Designing a nanobody against a PilZ domain-containing protein

The target, a PilZ domain-containing protein from Gammaproteobacteria: MLGYDDKRNFFRMMLNSPCELTVHDDESTRSIPAVCKDISATGMSFEVEEESVEIGTRVDVAIESTSSQIPSLNAKAKVVRCDSSTDSSCIIGVEISEMN

The starting nanobody: QVQLVESGGGLVQAGGSLRLSCAASGRTFSINLMGWYRQAPGKQRELVAAITSDGILLYGDFVKGRFTISRGNAKNTVYLQMNSLSVEDTAVYYCAAAVRIKGLGFRLDLDDIDYWGQGTQVTVSS

In silico complex, binder last:
């Protein structure tokens, strides 16, 4: 299992940045506003203005950086967690399948 | 050249808190990242937390919200507030600084660090 034992220097970046998610429902897509809370090599979390998002939902993520030190990110991901935040919002966790 | 001096280490009981400080001196204008690594006996040094010059916070996965990195007003000092400490947190904690932040591989390897402090011991007793 070469390469699995060196995770001690991976980090999770705390952002709290506005972004927009492209959510893929069955045969359609929709754009929803979100706040990107954090990013790691394998996952992200977002606060979204919806009561819930179904586990397994595919999303496209585009985060434009406002920092000269952090480049803009594009990712394809799948919702793996949804936790209620308020009556009209939730925090979703996504698992990244592609990042460019 | 930059010198880093840590303080605030010591002995604490499990469940307790400590606050580490690191002061940078010398040519500090070139530093774009400061942070903390730790090394327990028999283990390799690992990233705890870092903060970029524009305020972006980075945390190792094991931290899980228990530690908070921050910067002092003068920006040459960083702090690590450590809460809910357990025996597994026992280690020497090293202040670290880097001139360049590499692209987004979501890793800060030891080779990415340009300056190290001498380390401060944190010991958590059960």
């Amino acid at each position: 299992m070469l390469g699995y034992d060196d995770k001690r220097n991976f980090f999770r970046m705390m952002l709290n940045s506005p972004c927009e998610l492209t959510v893929h429902d069955d045969e359609s897509t929709r754009s929803i506003p979100a706040v990107c809370k954090d990013i790691s090599a394998t996952g992200m979390s977002f606060e979204v203005e919806e009561e819930s998002v179904e586990i397994g939902t595919r999303v496209d993520v585009a985060i434009e950086s406002t920092s000269s030190q952090i480049p803009s990110l594009n990712a394809k991901a799948k919702v793996v967690r949804c936790d209620s935040s308020t009556d009209s919002s939730c925090i979703i966790g996504v698992e990244i399948s592609e990042m460019n | 050249q930059v010198q880093l001096v840590e303080s605030g280490g010591g002995l604490v009981q499990a469940g307790g808190s400590l606050r580490l400080s690191c002061a940078a001196s010398g040519r500090t204008f070139s530093i774009n990242l400061m942070g903390w690594y730790r090394q327990a006996p028999g283990k390799q040094r690992e990233l705890v937390a870092a903060i970029t010059s524009d305020g972006i916070l980075l945390y190792g996965d094991f931290v899980k919200g228990r530690f908070t990195i921050s910067r002092g007003n003068a920006k040459n000092t960083v702090y690590l507030q450590m809460n809910s400490l357990s025996v597994e947190d026992t280690a020497v904690y090293y202040c670290a600084a880097a001139v360049r932040i590499k692209g987004l591989g979501f890793r800060l390897d030891l080779d990415d660090i340009d300056y190290w402090g001498q380390g401060t011991q944190v010991t958590v007793s059960s």

The site spans the target's strand residues R8 to M14, I39, S40 and M99, along with loop residues Y4 to K7, A41 and S67 to P71. The nanobody meets it mainly through its CDR2 and CDR3 loops. Residues are numbered sequentially along each chain, not by an antibody scheme.

All structures and effects here come from computing and comparing models, not from measurement. Each variant is compared with the parent sequence, meaning the best design so far.

1. What does I101V/L104I/F106G do in CDR3? It brings a large predicted loss. In the parent sequence, I101 rests on target Q69 and L104 on target P71, while F106 lies against target F11, I39, S40, A41 and M99. Glycine would leave that patch uncovered, but the variant has no reliable pose and the changes cannot be separated.

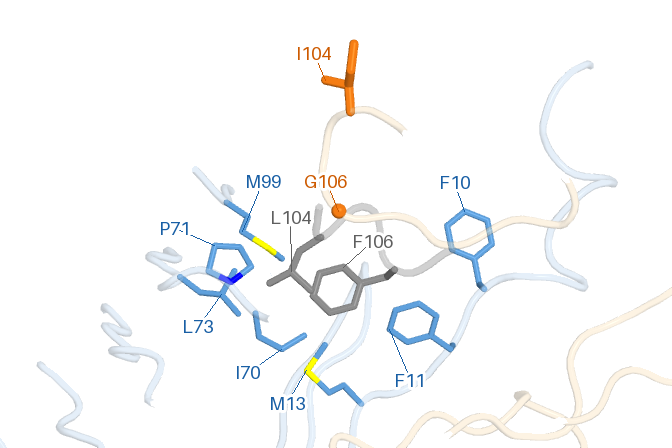
F106G and L104I laid onto the earlier pose near target F11, P71 and M99, with old side chains gray, new ones orange and target residues blue. Each close-up shows one of several predicted models, with close polar atoms joined by dashes; the discussion ignores those that don't recur across predictions.

2. How does N32F/S53T/F106H fare? The modelled interaction gets much weaker. Binder N32 and S53 originally hydrogen-bond to target Q69, and F106 covers a largely nonpolar patch. Crowding around Q69 or the more polar histidine could be responsible, though the variant cannot be placed with enough confidence to tell.

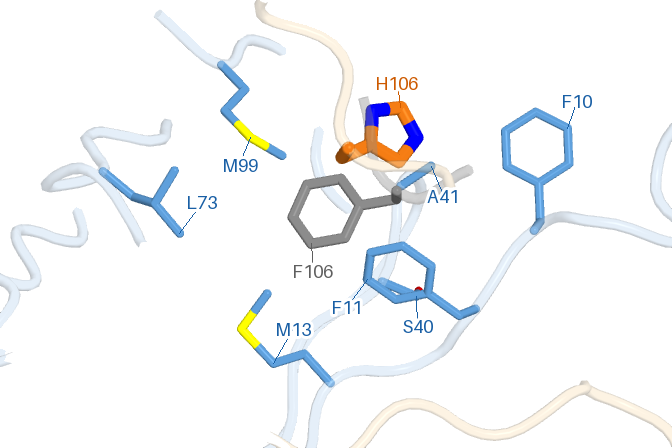
F106H laid onto the earlier pose, beside target F11, S40, A41 and M99.

3. What about S53T/D54H/L57V, all in CDR2? These changes are predicted to diminish binding sharply. In the parent sequence, S53 and D54 hydrogen-bond to target Q69 and S67 respectively, and L57 pairs its backbone with target M14. No dependable complex emerges, so which contact suffers is unknown.

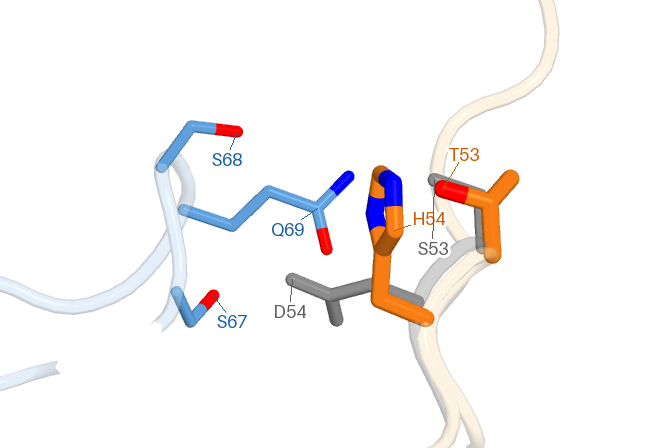
D54H and S53T overlaid on the earlier pose, with target S67, S68 and Q69.

4. What follows from D54E/F106L/R107Y? There is a predicted gain, and this variant becomes the parent sequence. The longer E54 keeps the hydrogen bond to target S67 and also reaches the side chain and backbone of S68. L106 retains the backbone bond to target F11 and still touches I39, A41 and M99. Y107 gives up arginine's salt bridge to target D6 and lies against R8 as well as F10. Elsewhere, binder L110 and D111 engage target K7, and binder L104 trades its contact with target P71 for a backbone bond to Q69. No single change can take the credit.

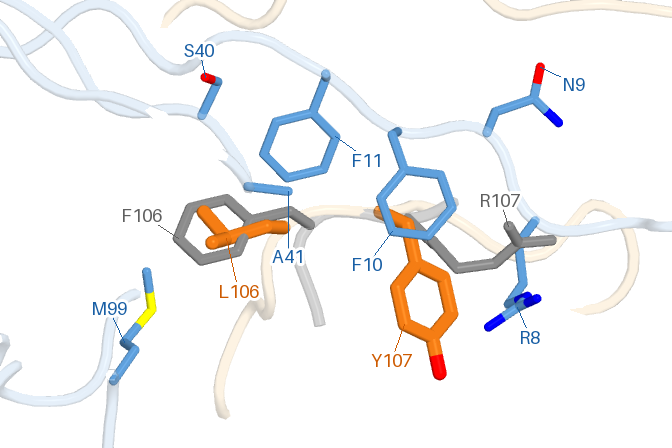
F106L and R107Y among target R8, F10, F11, A41 and M99.

5. What happens with T52K in CDR2? The modelled interaction becomes far weaker. T52 hydrogen-bonds to target Q69, whereas lysine only grazes it. The bonds from binder S53 to target Q69 and from binder E54 to target S68 also vanish, suggesting that a long, charged side chain disrupts this small polar network.

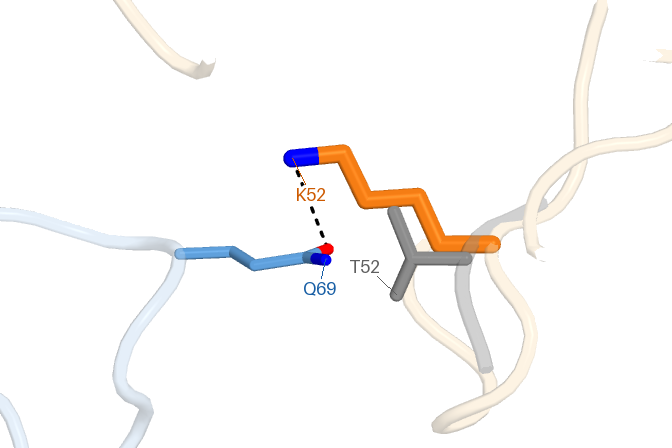
T52K next to target Q69.

6. How does L108Y affect the complex? The predicted loss is large. Both residues pair their backbone with target N9 and lean on F11, although binder L104 loses its backbone bond to target Q69. Tyrosine may be too bulky here, but the contacts alone do not explain the result.

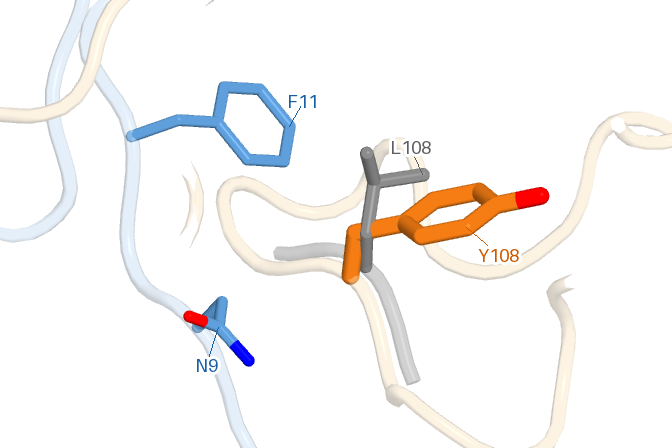
L108Y beside target N9 and F11.

7. What comes of G103L in CDR3? It is predicted to boost binding, and it joins the parent sequence. Glycine hardly reaches target Q69 and P71, while leucine settles against target F11. Binder L106 now touches F11 too, and binder L104 returns to target P71 in place of its backbone bond to Q69. Covering more of the F11 ring with nonpolar side chains probably accounts for the gain.

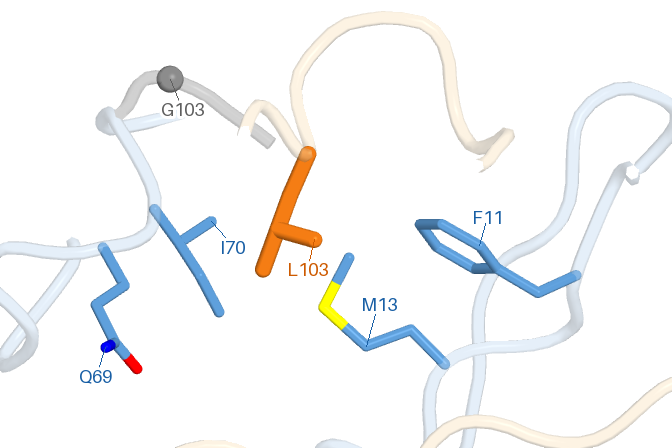
G103L near target F11, M13, Q69 and I70, with the old binder laid onto the new pose.

8. Where does L57Q/D109L/D111N lead? Predicted binding stays about level, so the parent sequence stands. Q57 keeps leucine's contacts with target M14. L109 meets target R8, where aspartate only brushed K7, and binder L103 picks up target M13. However, N111 loses the salt bridge to target K7, and binder L110 lets go of K7 as well. These effects may cancel.

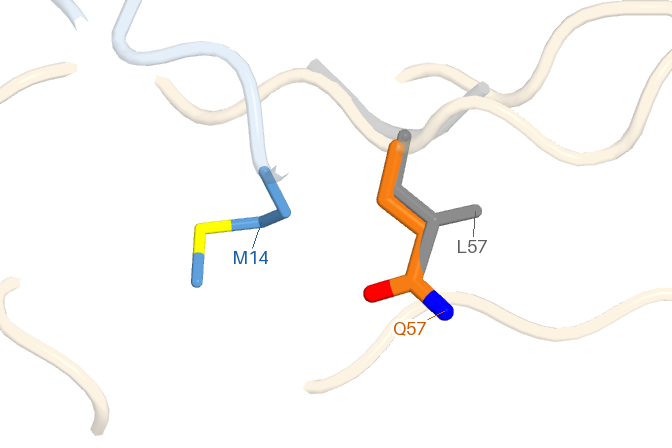
L57Q alongside target M14.

9. What is the effect of N32K in CDR1? The modelled interaction is essentially unchanged, and the change is not kept. By this stage N32 makes only glancing contact with target Q69, as does lysine, so the added charge seems to find no partner.

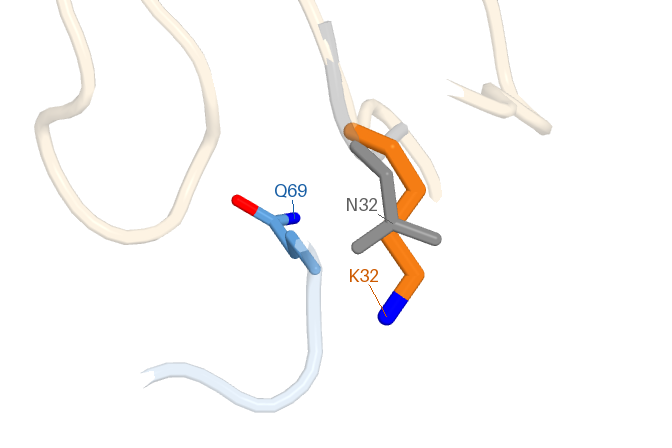
N32K near target Q69.

10. How does E54H/L58T/I101L compare? It gives a large predicted loss, and the nanobody adopts a different pose. Binder position 54 leaves the target's S67 to Q69 loop for T42, position 58 moves from target F11 and M13 to M99, and position 101 loses its faint touch on target Q69. Removing a polar anchor and a nonpolar one together may unseat the original arrangement.

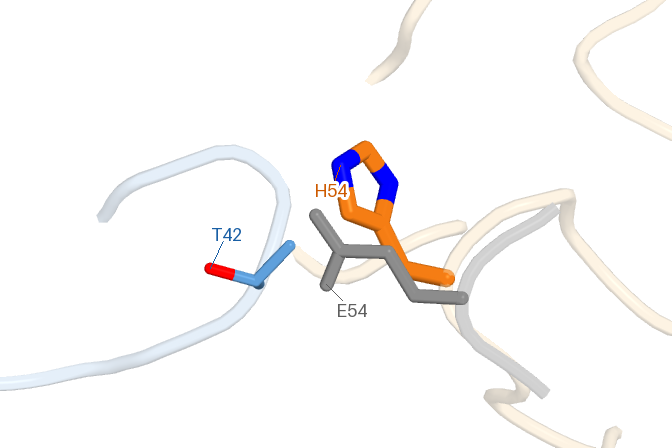
E54H and target T42, with the old binder laid onto the new pose.

11. And L108I? Predicted binding holds about steady, and the parent sequence keeps leucine. Isoleucine preserves the backbone bond to target N9 and the contact with F11, while binder L103 also reaches target M13. Set beside L108Y, this suggests that the position suits a medium-sized aliphatic side chain.

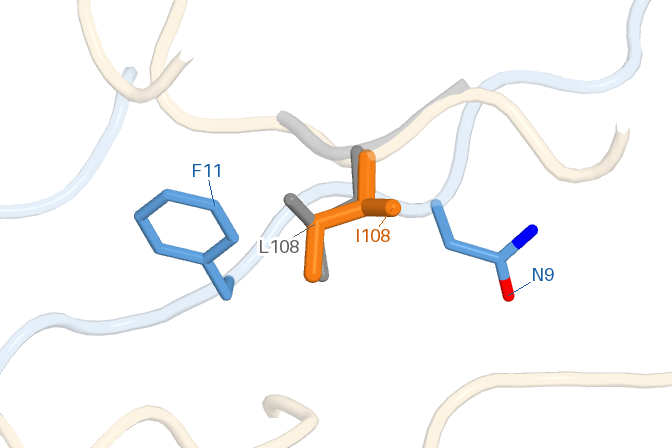
L108I beside target N9 and F11.

12. What does N32S/E54D/L108I yield? The modelled interaction gets weaker. S32 remains at the fringe of target Q69 and I108 keeps leucine's contacts, but D54 loses the bonds to target S68 while holding S67. Since L108I alone is neutral, the shorter acid is the likeliest cause, though N32S is not tested separately.

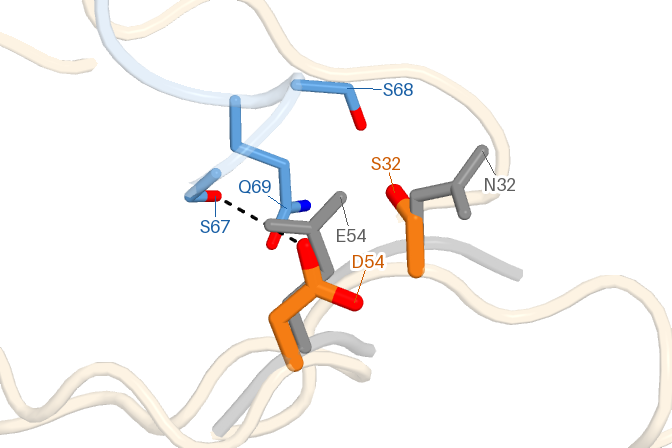
E54D and N32S with target S67, S68 and Q69.

13. What results from L57M? There is no appreciable predicted shift, and leucine stays. Methionine makes the same backbone bond and packing contact with target M14. Glutamine does so too, which suggests that the backbone pairing matters more here than the particular side chain.

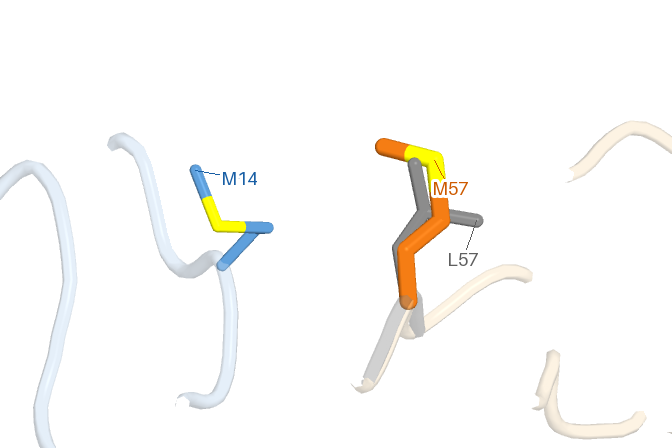
L57M alongside target M14.

14. How does E54Y/L58V/I101Q turn out? It is predicted to diminish binding greatly. The changes replace the glutamate that bonds to target S67 and S68, shorten the leucine lying on target F11 and M13, and alter a marginal neighbor of target Q69. Without a trustworthy pose, their separate roles remain unclear.

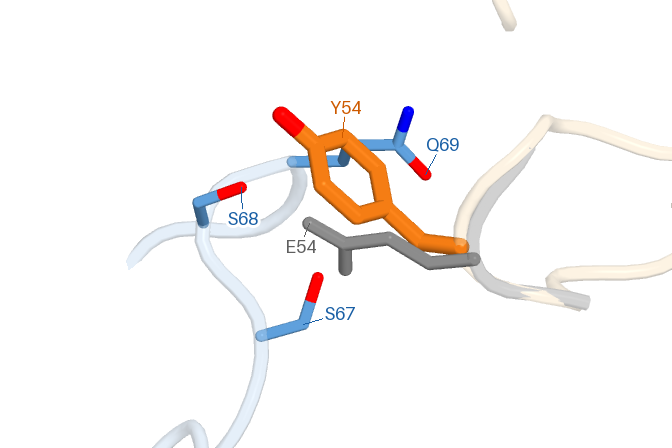
E54Y overlaid on the earlier pose, near target S67, S68 and Q69.

15. What does Y107Q do by itself? The modelled interaction gets far weaker, and the variant's placement becomes uncertain. Y107 lies against target R8 and F10, and its broad ring plausibly offers a packing surface that glutamine cannot match.

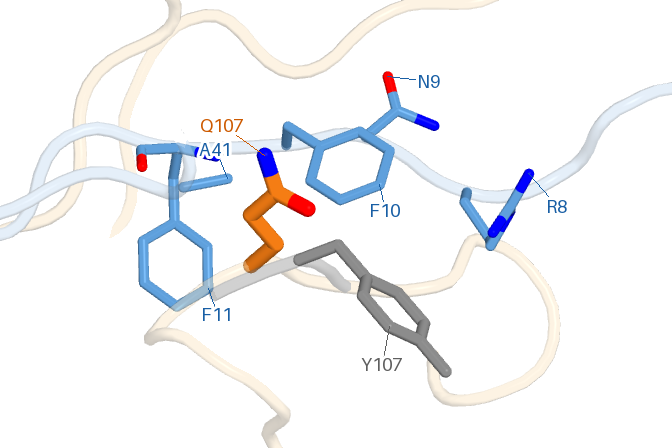
Y107Q laid onto the earlier pose, among target R8, N9, F10 and F11.

16. What about Y59L/L106I/L110V? A large predicted loss follows. The backbone bonds to target R12, F11 and K7 all persist, L59 still touches target M14, and V110 still touches K7. I106 exchanges target I39 for A41. Smaller or differently branched side chains may fit less snugly, but such similar contacts leave the size of the loss unexplained.

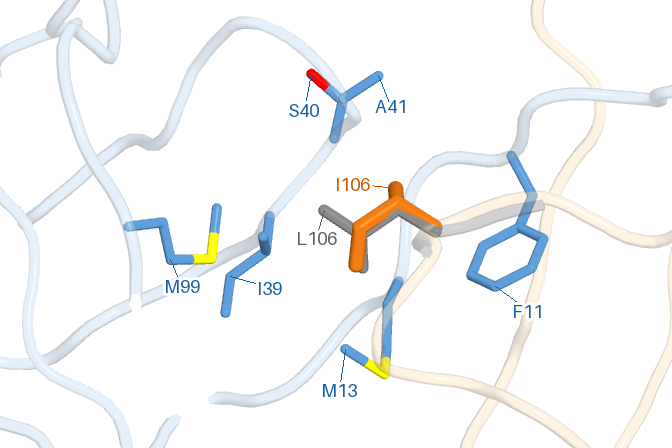
L106I among target F11, I39, S40 and A41.

17. How does E54S fare? This change is predicted to diminish binding. Glutamate hydrogen-bonds to target S67 and S68 and rests against Q69, whereas serine has no lasting contact with the target. It is probably too short to reach the loop, and a new contact between binder L103 and target M13 does not compensate.

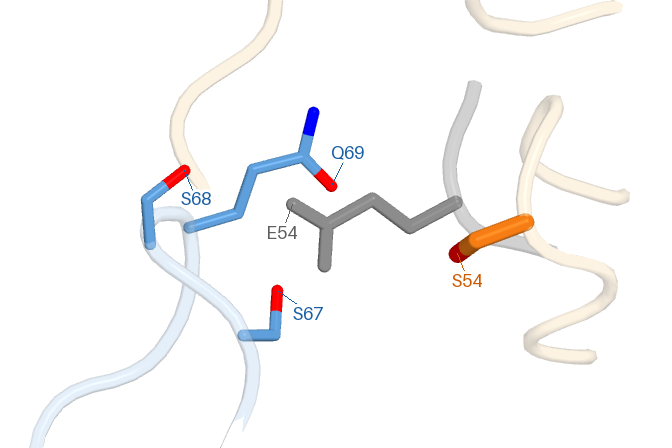
E54S with target S67, S68 and Q69.

The best design overall is variant 7, which carries D54E/G103L/F106L/R107Y. Its interface is modelled with confidence, and its predicted gain over the starting nanobody is large.

Its sequence: QVQLVESGGGLVQAGGSLRLSCAASGRTFSINLMGWYRQAPGKQRELVAAITSEGILLYGDFVKGRFTISRGNAKNTVYLQMNSLSVEDTAVYYCAAAVRIKLLGLYLDLDDIDYWGQGTQVTVSS

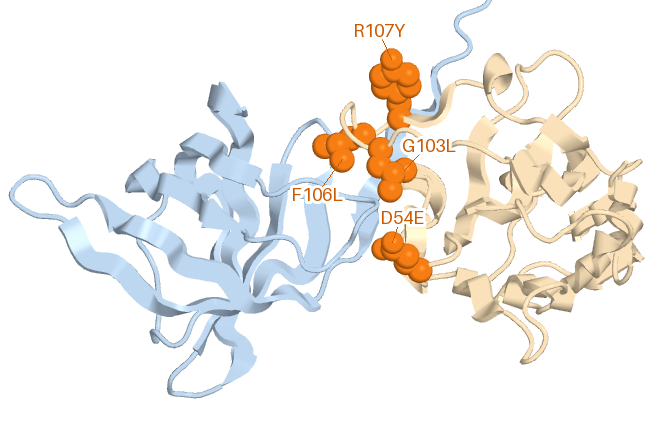
The whole final complex, with the target pale blue, the binder pale orange and the side chains that differ from the start as orange spheres.

What, then, does this target want from a binder? The predictions favor backbone pairing along the target's K7 to M14 stretch, supplied by binder L57, Y59, L106, L108 and L110. They also favor nonpolar cover for target F11, here from binder L47, L58, L103, L106 and L108, and a tyrosine at binder position 107 against target R8 and F10.

At the target's S67 to Q69 loop, the preferred arrangement has small hydroxyl-bearing residues at binder positions 52 and 53, with a glutamate at 54 long enough to reach target S68. Binder D61 and D111 form salt bridges with target R12 and K7, although neither is shown to be essential. Binder positions 32 and 57 allow some variety, and 108 accepts isoleucine.

The predictions argue against lysine at binder position 52, serine and probably aspartate at 54, glutamine at 107 and tyrosine at 108. Rings at 54, smaller residues at 58, and glycine, histidine or isoleucine at 106 also accompany large predicted losses, but appear only alongside other changes, so the case against each is less certain.